Biochemist: The target is the Asgard group UPF0147 protein CEE45_00835.

Target sequence: MEDKIENSKMLLQQISSDHSVPKNIRRAAKEAYMAVTGKNSQEDDPPEVRANFAISILDEISQDPNCPLFARTKIWNILSQLETISAESQE

Starting minibinder: PSIPERVKEVAKELREAVERRIRKLRETGQEGNRPANALLKIAIQMLELLDKAVREIENGLPESGIAAEFTDEILDFMENVAKRLRAQ

Predicted complex (target, then binder):
């Protein structure tokens, strides 16, 4: 769990700082990063709630036709990790 | 193998994994179970892009459109997704 969260944070930072990625996607990646780390208004929320919020942001931009494939692949990787966190919390 | 060859190979592998996973979810009545089908949803999106790339390659355009965006790193990730689907 903790390793997946750290990998997700790393990938989100890579996207948000890569200026070859469109601005709306970089901003969404930063917002998802803040949610996962609790550095937004959700800092007291449990990890599953923070993960679900980040998932909703990332699902939207993963289907953006302007998202280059390498960034979309990173988003897919993050989504697969975050869905695992959400599922484990529901058990 | 070259990138165009790998695109075709990974597309076939991922399609087989997706079809197998769909059948298993139907057999267990879990088609609507979001955690159970989360990876499948992602894999289907990957297949759509792979299929488009395959069509571009087969039309003699491997360096244009989505086919041109594929790399070994991206294909390695997609192969990993196929493997993870088959393990579910």
């Amino acid at each position: 769990m903790e390793d997946k969260i750290e990998n997700s944070k790393m990938l989100l930072q890579q996207i948000s700082s890569d200026h070859s990625v469109p601005k709306n996607i970089r901003r969404a990646a930063k917002e998802a990063y803040m949610a996962v780390t609790g550095k937004n208004s959700q800092e007291d929320d449990p990890p599953e709630v923070r993960a679900n919020f980040a998932i909703s942001i990332l699902d939207e931009i993963s289907q953006d036709p302007n998202c280059p494939l390498f960034a979309r692949t990173k988003i897919w990787n993050i989504l697969s990790q975050l869905e695992t966190i959400s599922a484990e919390s529901q058990e | 193998p070259s990138i165009p060859e790998r695109v075709k190979e990974v597309a076939k592998e991922l399609r087989e994994a997706v079809e197998r996973r769909i059948r298993k979810l139907r057999e267990t009545g879990q088609e609507g179970n979001r955690p159970a089908n989360a990876l499948l949803k992602i894999a289907i999106q990957m297949l759509e892009l792979l299929d488009k790339a395959v069509r571009e390659i087969e039309n003699g355009l491997p360096e244009s459109g989505i086919a041109a965006e594929f790399t070994d790193e991206i294909l390695d990730f997609m192969e990993n997704v196929a493997k993870r689907l088959r393990a579910q």

All structures and binding effects discussed here are computed predictions, not measurements.

Would the first trial, M46->G with I66->E, count as affinity-maturing?

Structural biologist: No, it erodes predicted affinity. Binder M46 rests against target W76, which glycine hardly reaches, and binder position 66 loses its hold on target L69. Contacts with target L79 and R72 also go. Glycine may loosen the binder's second helix, but either edit could be responsible.

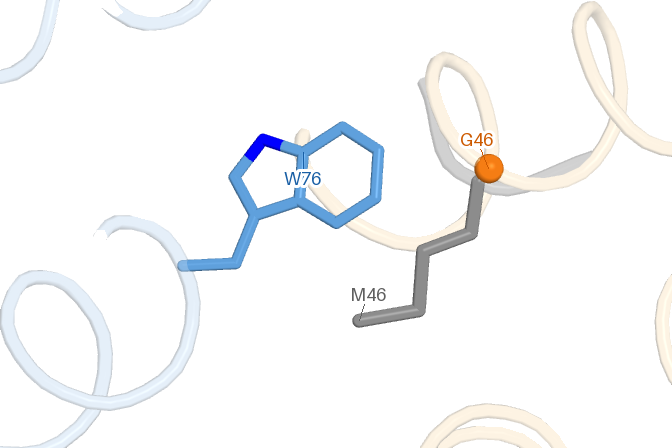
M46->G beside target W76, with the old side chain gray, the new one orange and target residues blue. Dashes in these pictures mark polar contacts in a single prediction; only those that persist from model to model count as bonds in the text.

Biochemist: Is the K41->N, I42->L, M46->F variant better, worse or the same as the working design?

Structural biologist: Far worse, by prediction. Binder K41 normally forms a salt bridge with target D59, I42 lies against target W76, L79 and S80, and M46 meets that same tryptophan. The variant has no reliable placement, so its contacts cannot explain the loss.

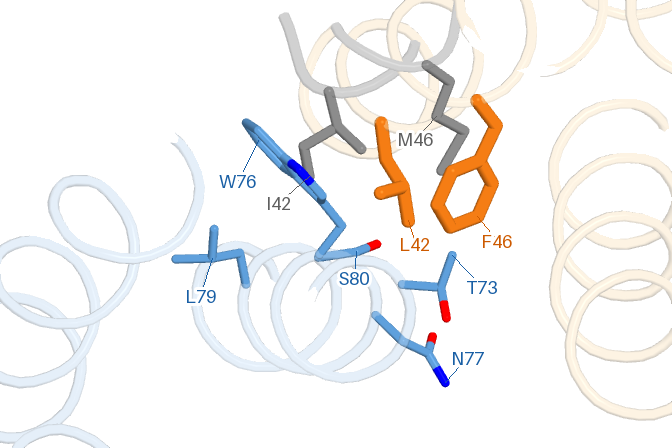
I42->L and M46->F near target W76, L79 and S80.

Biochemist: Briefly, how do E69->R and F77->L change binding?

Structural biologist: They sharply erode predicted binding. Binder E69 hydrogen-bonds to the backbone of target L69, whereas arginine only grazes that residue. Leucine at binder position 77 keeps target W76 and N77 but loses T73. The binder shifts, gaining hydrogen bonds to target S62 and S80 while leaving E83 and A87.

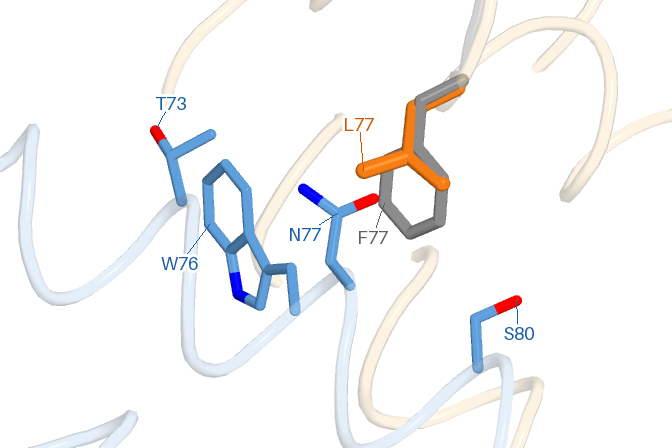
F77->L near target T73, W76 and N77, with the old binder laid onto the new pose.

Biochemist: Sort M46->A with L49->Y: stronger binder, weaker binder or no change?

Structural biologist: A stronger predicted binder, and both edits enter the working design. Binder A46 still touches target W76. Binder Y49 keeps leucine's contacts with target R72 and W76, adds L69 and hydrogen-bonds to R72, although binder I66 lets go of target L69. Tyrosine's broad ring and polar tip plausibly suit this mixed surface, and alanine may make room for it.

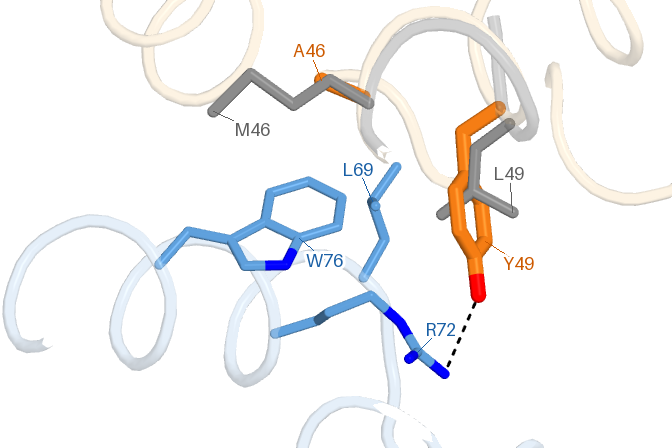
L49->Y and M46->A beside target L69, R72 and W76.

Biochemist: What's the binding verdict on A38->H with Q45->L?

Structural biologist: Unfavorable: weaker binding is expected. Binder H38 stays against target E83 and adds a backbone hydrogen bond. Binder L45 still touches target W76 but cannot make glutamine's hydrogen bond to it. That exchange doesn't reveal which edit hurts.

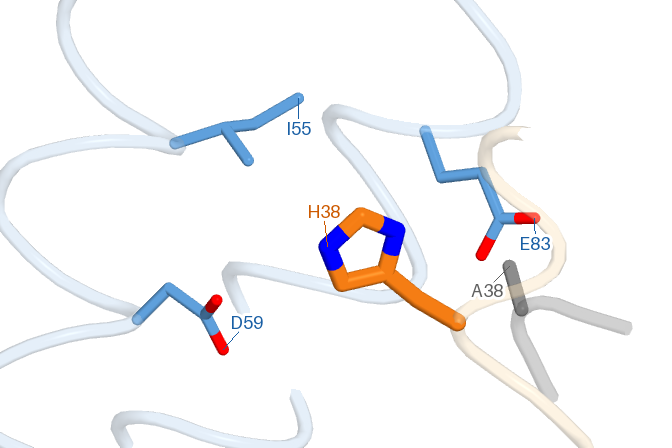
A38->H near target I55, D59 and E83.

Biochemist: Would F77->Y with M78->H mature affinity?

Structural biologist: No, computed affinity falls steeply. In the binder's third helix, Y77 keeps target T73 and N77 but loses W76, which H78 now contacts more fully than methionine does. Tyrosine's hydroxyl may fit poorly where a plain ring sits, though histidine could contribute too.

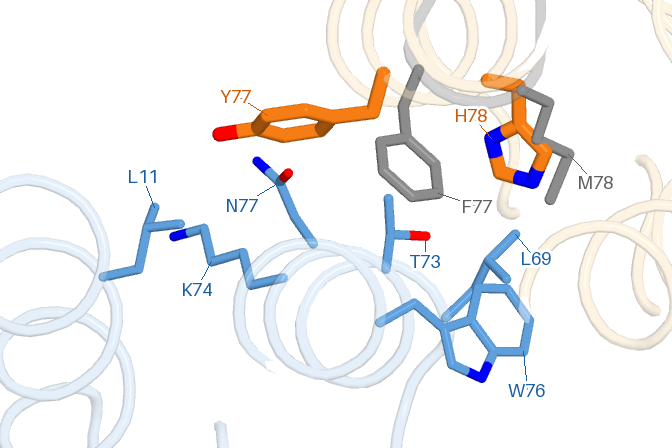
F77->Y and M78->H around target T73, W76 and N77.

Biochemist: Is K41->G with R84->W better, worse or the same?

Structural biologist: About the same in predicted binding, so neither is kept. Binder position 41 loses its salt bridge to target D59, and binder Q45 its hydrogen bond to target W76, suggesting that neither is essential. Binder position 84 only brushes target S80 with either side chain.

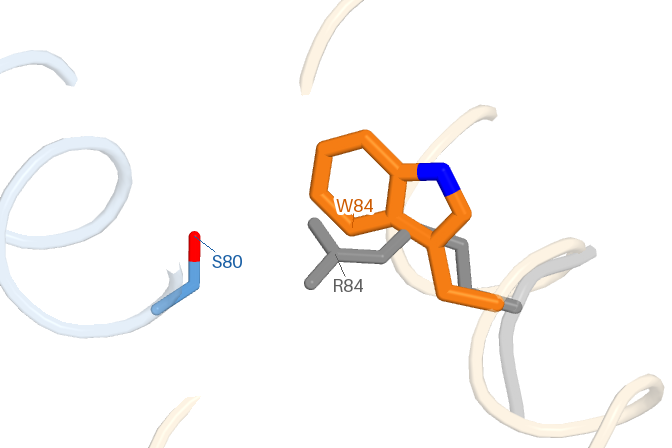
R84->W near target S80.

Biochemist: What do I74->Y and F77->L do to binding?

Structural biologist: They greatly erode it in the prediction. Binder I74 covers target L69 and F70, while binder F77 covers target T73, W76 and N77. No convincing bound arrangement emerges for the variant. Both trials containing F77->L fare badly, but neither isolates it.

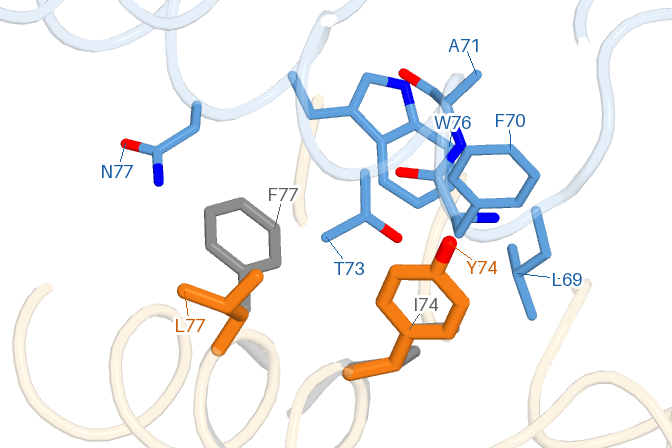
I74->Y and F77->L, laid onto the earlier pose, near target L69, F70, T73 and W76.

Biochemist: Which bin for P35->V, A38->R and I74->T: stronger, weaker or unchanged?

Structural biologist: Stronger, as modelled, and all three are carried forward. Binder A38 only touches target E83, whereas arginine forms salt bridges with both D59 and E83 and lies against L79. A long, positive side chain seems well suited to spanning those acids, though the credit is shared. Binder V35 meets target E83 where proline has no steady contact, and binder T74 keeps target L69 but gives up F70.

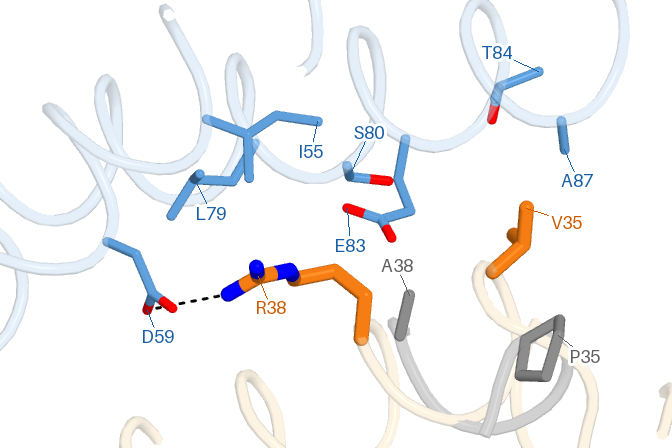
A38->R and P35->V near target D59, L79, E83 and T84.

Biochemist: What's the verdict on R38->H, F77->Y and M78->W?

Structural biologist: Very unfavorable: much weaker predicted binding, with no dependable pose. At binder position 38, the shorter, mostly neutral histidine probably cannot bridge target D59 and E83. The other edits add bulk near target W76, but the cause remains uncertain.

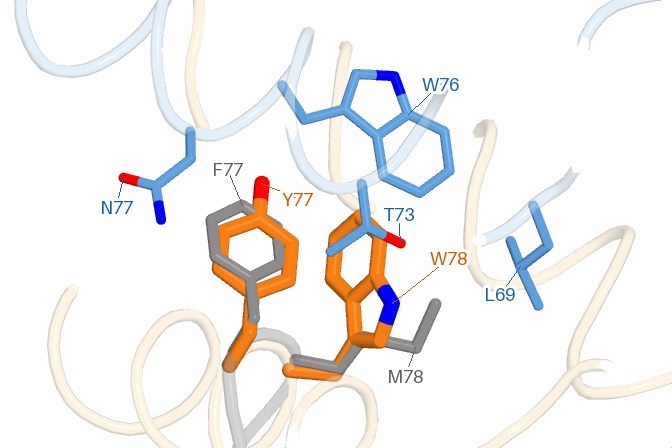
F77->Y and M78->W, laid onto the earlier pose, beside target L69, T73, W76 and N77.

Biochemist: Would I42->V, Q45->D and E69->D be affinity-maturing?

Structural biologist: No, predicted affinity drops heavily. Binder V42 and D45 both stay on target W76, with position 45 switching its hydrogen bond from that residue to target Q63. Binder D69 loses the bond to the backbone of target L69, perhaps because aspartate is one carbon shorter than glutamate.

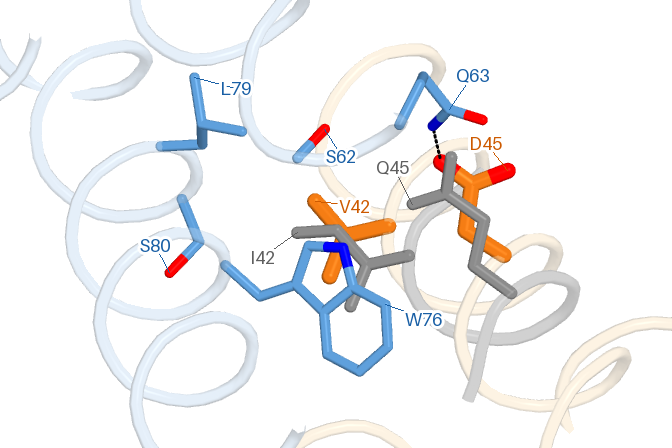
Q45->D and I42->V near target Q63, W76 and L79.

Biochemist: How does I42->V with E69->Q compare with the working design?

Structural biologist: Far worse for computed binding. Yet binder V42 still touches target W76, and binder Q69 preserves the bond to target L69. Apart from binder R34 losing a hydrogen bond to target N52, the contacts offer little explanation.

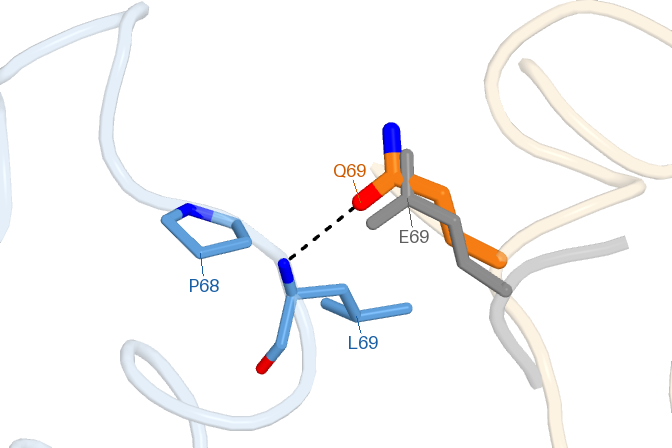
E69->Q beside target P68 and L69.

Biochemist: How do I42->A, A46->L and Y49->K change binding?

Structural biologist: They severely erode modelled binding. All three binder positions normally touch target W76, and Y49 also holds target L69 and R72. The variant cannot be placed with confidence, so disrupted packing around the tryptophan is only an inference.

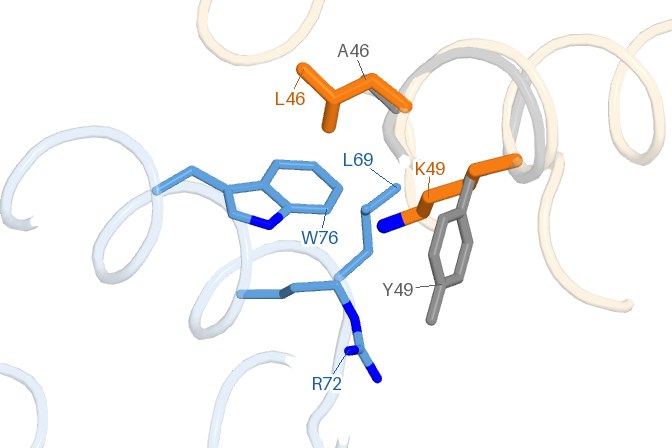
Y49->K and A46->L, laid onto the earlier pose, near target L69, R72 and W76.

Biochemist: Stronger, weaker or no change for Y49->M with E69->N?

Structural biologist: A much weaker predicted binder. Both binder positions keep their packing partners, but M49 lacks the hydrogen bond to target R72, and N69 the one to the backbone of target L69. This suggests that merely covering this patch is not enough.

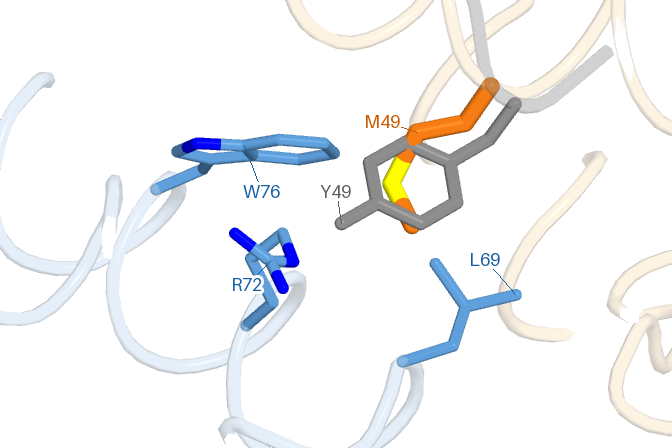
Y49->M beside target L69, R72 and W76.

Biochemist: And the verdict on R34->Y, R38->Y and K41->Q?

Structural biologist: Unfavorable: predicted binding weakens. The binder's second helix loses its salt bridges to target D59 and E83. Binder Y38 retains the packing and hydrogen-bonds to target D59, but Y34 scarcely reaches the target and Q41 has no steady partner. Neutral side chains appear to suit this acidic patch less well.

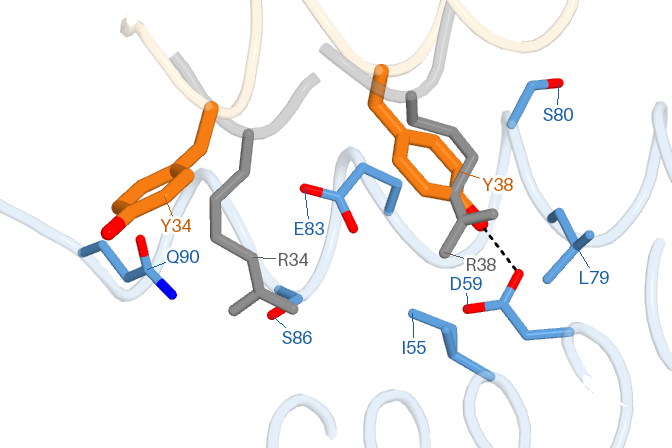
R38->Y and R34->Y near target D59, L79, E83 and S86.

Biochemist: Do K41->R and F77->R mature affinity?

Structural biologist: No, expected affinity is far lower. Binder R41 preserves the salt bridge to target D59. Binder R77 loses target W76 and sits close to target K74, where the positive charges probably repel. Binder R34 also loses its salt bridge to target E83.

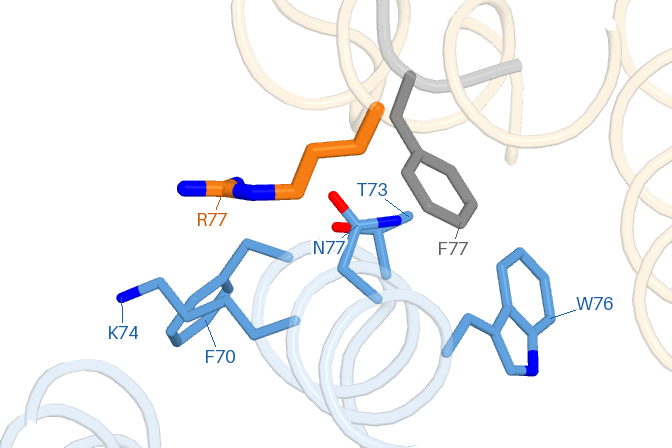
F77->R among target T73, K74, W76 and N77.

Biochemist: Is R21->L with Q45->D better, worse or the same?

Structural biologist: Better in the prediction, and both join the working design. Binder position 21, in the first helix, has no steady target contact either way. Binder D45 touches target W76 without glutamine's hydrogen bond. Binder R34 trades target N52 for Q90, binder I42 regains target S80, and binder K41 loses its salt bridge. These changes don't clearly explain the gain.

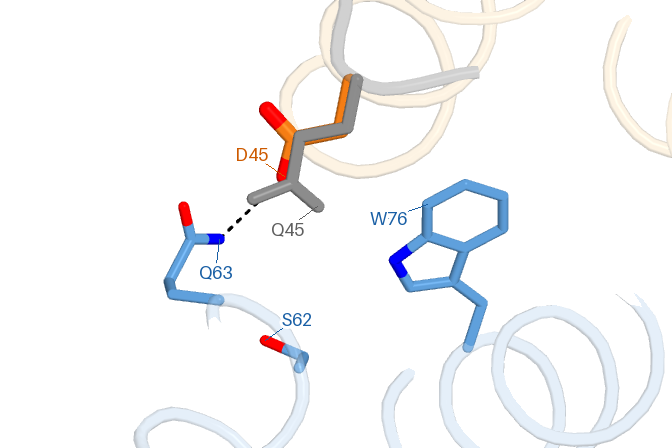
Q45->D near target S62, Q63 and W76.

Biochemist: How do K41->T, D45->F and E69->V affect binding?

Structural biologist: They erode predicted binding badly. Binder position 41 has only a glancing contact with target Q63 to lose, and binder F45 stays on target W76. Binder V69 loses the hydrogen bond to the backbone of target L69, a plausible cost, though phenylalanine's bulk may also matter.

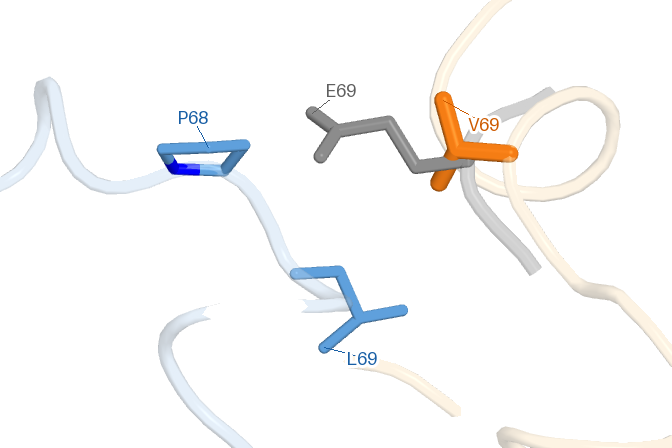
E69->V beside target P68 and L69.

Biochemist: Where does E69->Q with L85->I belong: stronger, weaker or no change?

Structural biologist: No real change is predicted, so the working design stays. Binder Q69 keeps the backbone bond to target L69, and binder position 85 has no lasting contact before or after. This points toward I42->V as the problem in the earlier pairing with E69->Q, although the surrounding design differs.

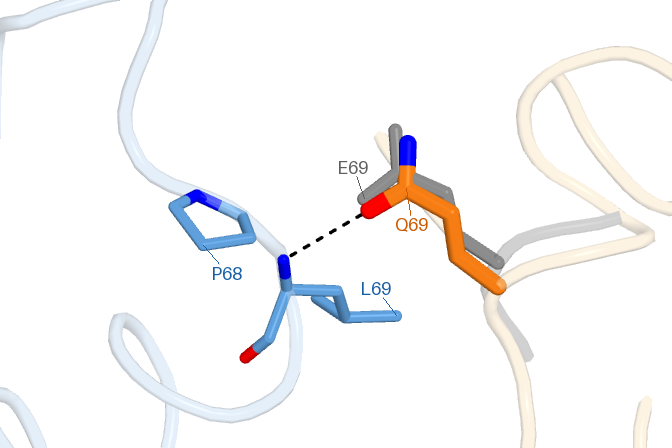
E69->Q next to target P68 and L69.

Biochemist: Which design comes out best overall?

Structural biologist: The one carrying R21->L, P35->V, A38->R, Q45->D, M46->A, L49->Y and I74->T. It is predicted to bind far better than the start, with a confidently modelled interface.

Final sequence: PSIPERVKEVAKELREAVERLIRKLRETGQEGNRVANRLLKIAIDALEYLDKAVREIENGLPESGIAAEFTDETLDFMENVAKRLRAQ

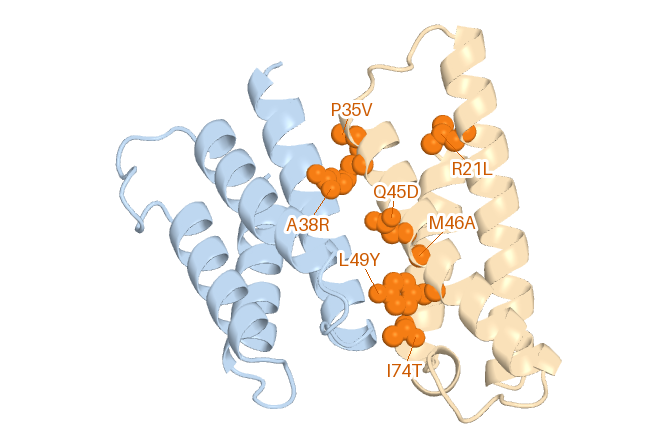
The final complex, with the target pale blue, the binder pale orange and side chains that differ from the start as orange spheres.

Biochemist: What does this target want from a binder?

Structural biologist: The predictions favor close packing around target W76, supplied by binder I42, D45, A46, Y49 and F77. A small alanine suffices at 46, and position 45 need not hydrogen-bond to the tryptophan. Every variant replacing isoleucine at 42 or phenylalanine at 77 fares far worse, though always alongside other edits.

Around target L69 and R72, they favor packing combined with hydrogen bonds: tyrosine at binder position 49, and glutamate or possibly glutamine in the loop at 69, long enough to reach the target backbone. Binder F70 and T74 complete that patch. At target D59 and E83, they favor long, positive side chains, with binder R38 bridging both acids and R34 also pairing with E83, while binder K41 appears dispensable.

They argue against neutral replacements for those arginines, against shorter, nonpolar or positive side chains at binder position 69, and against placing a positive charge beside target K74.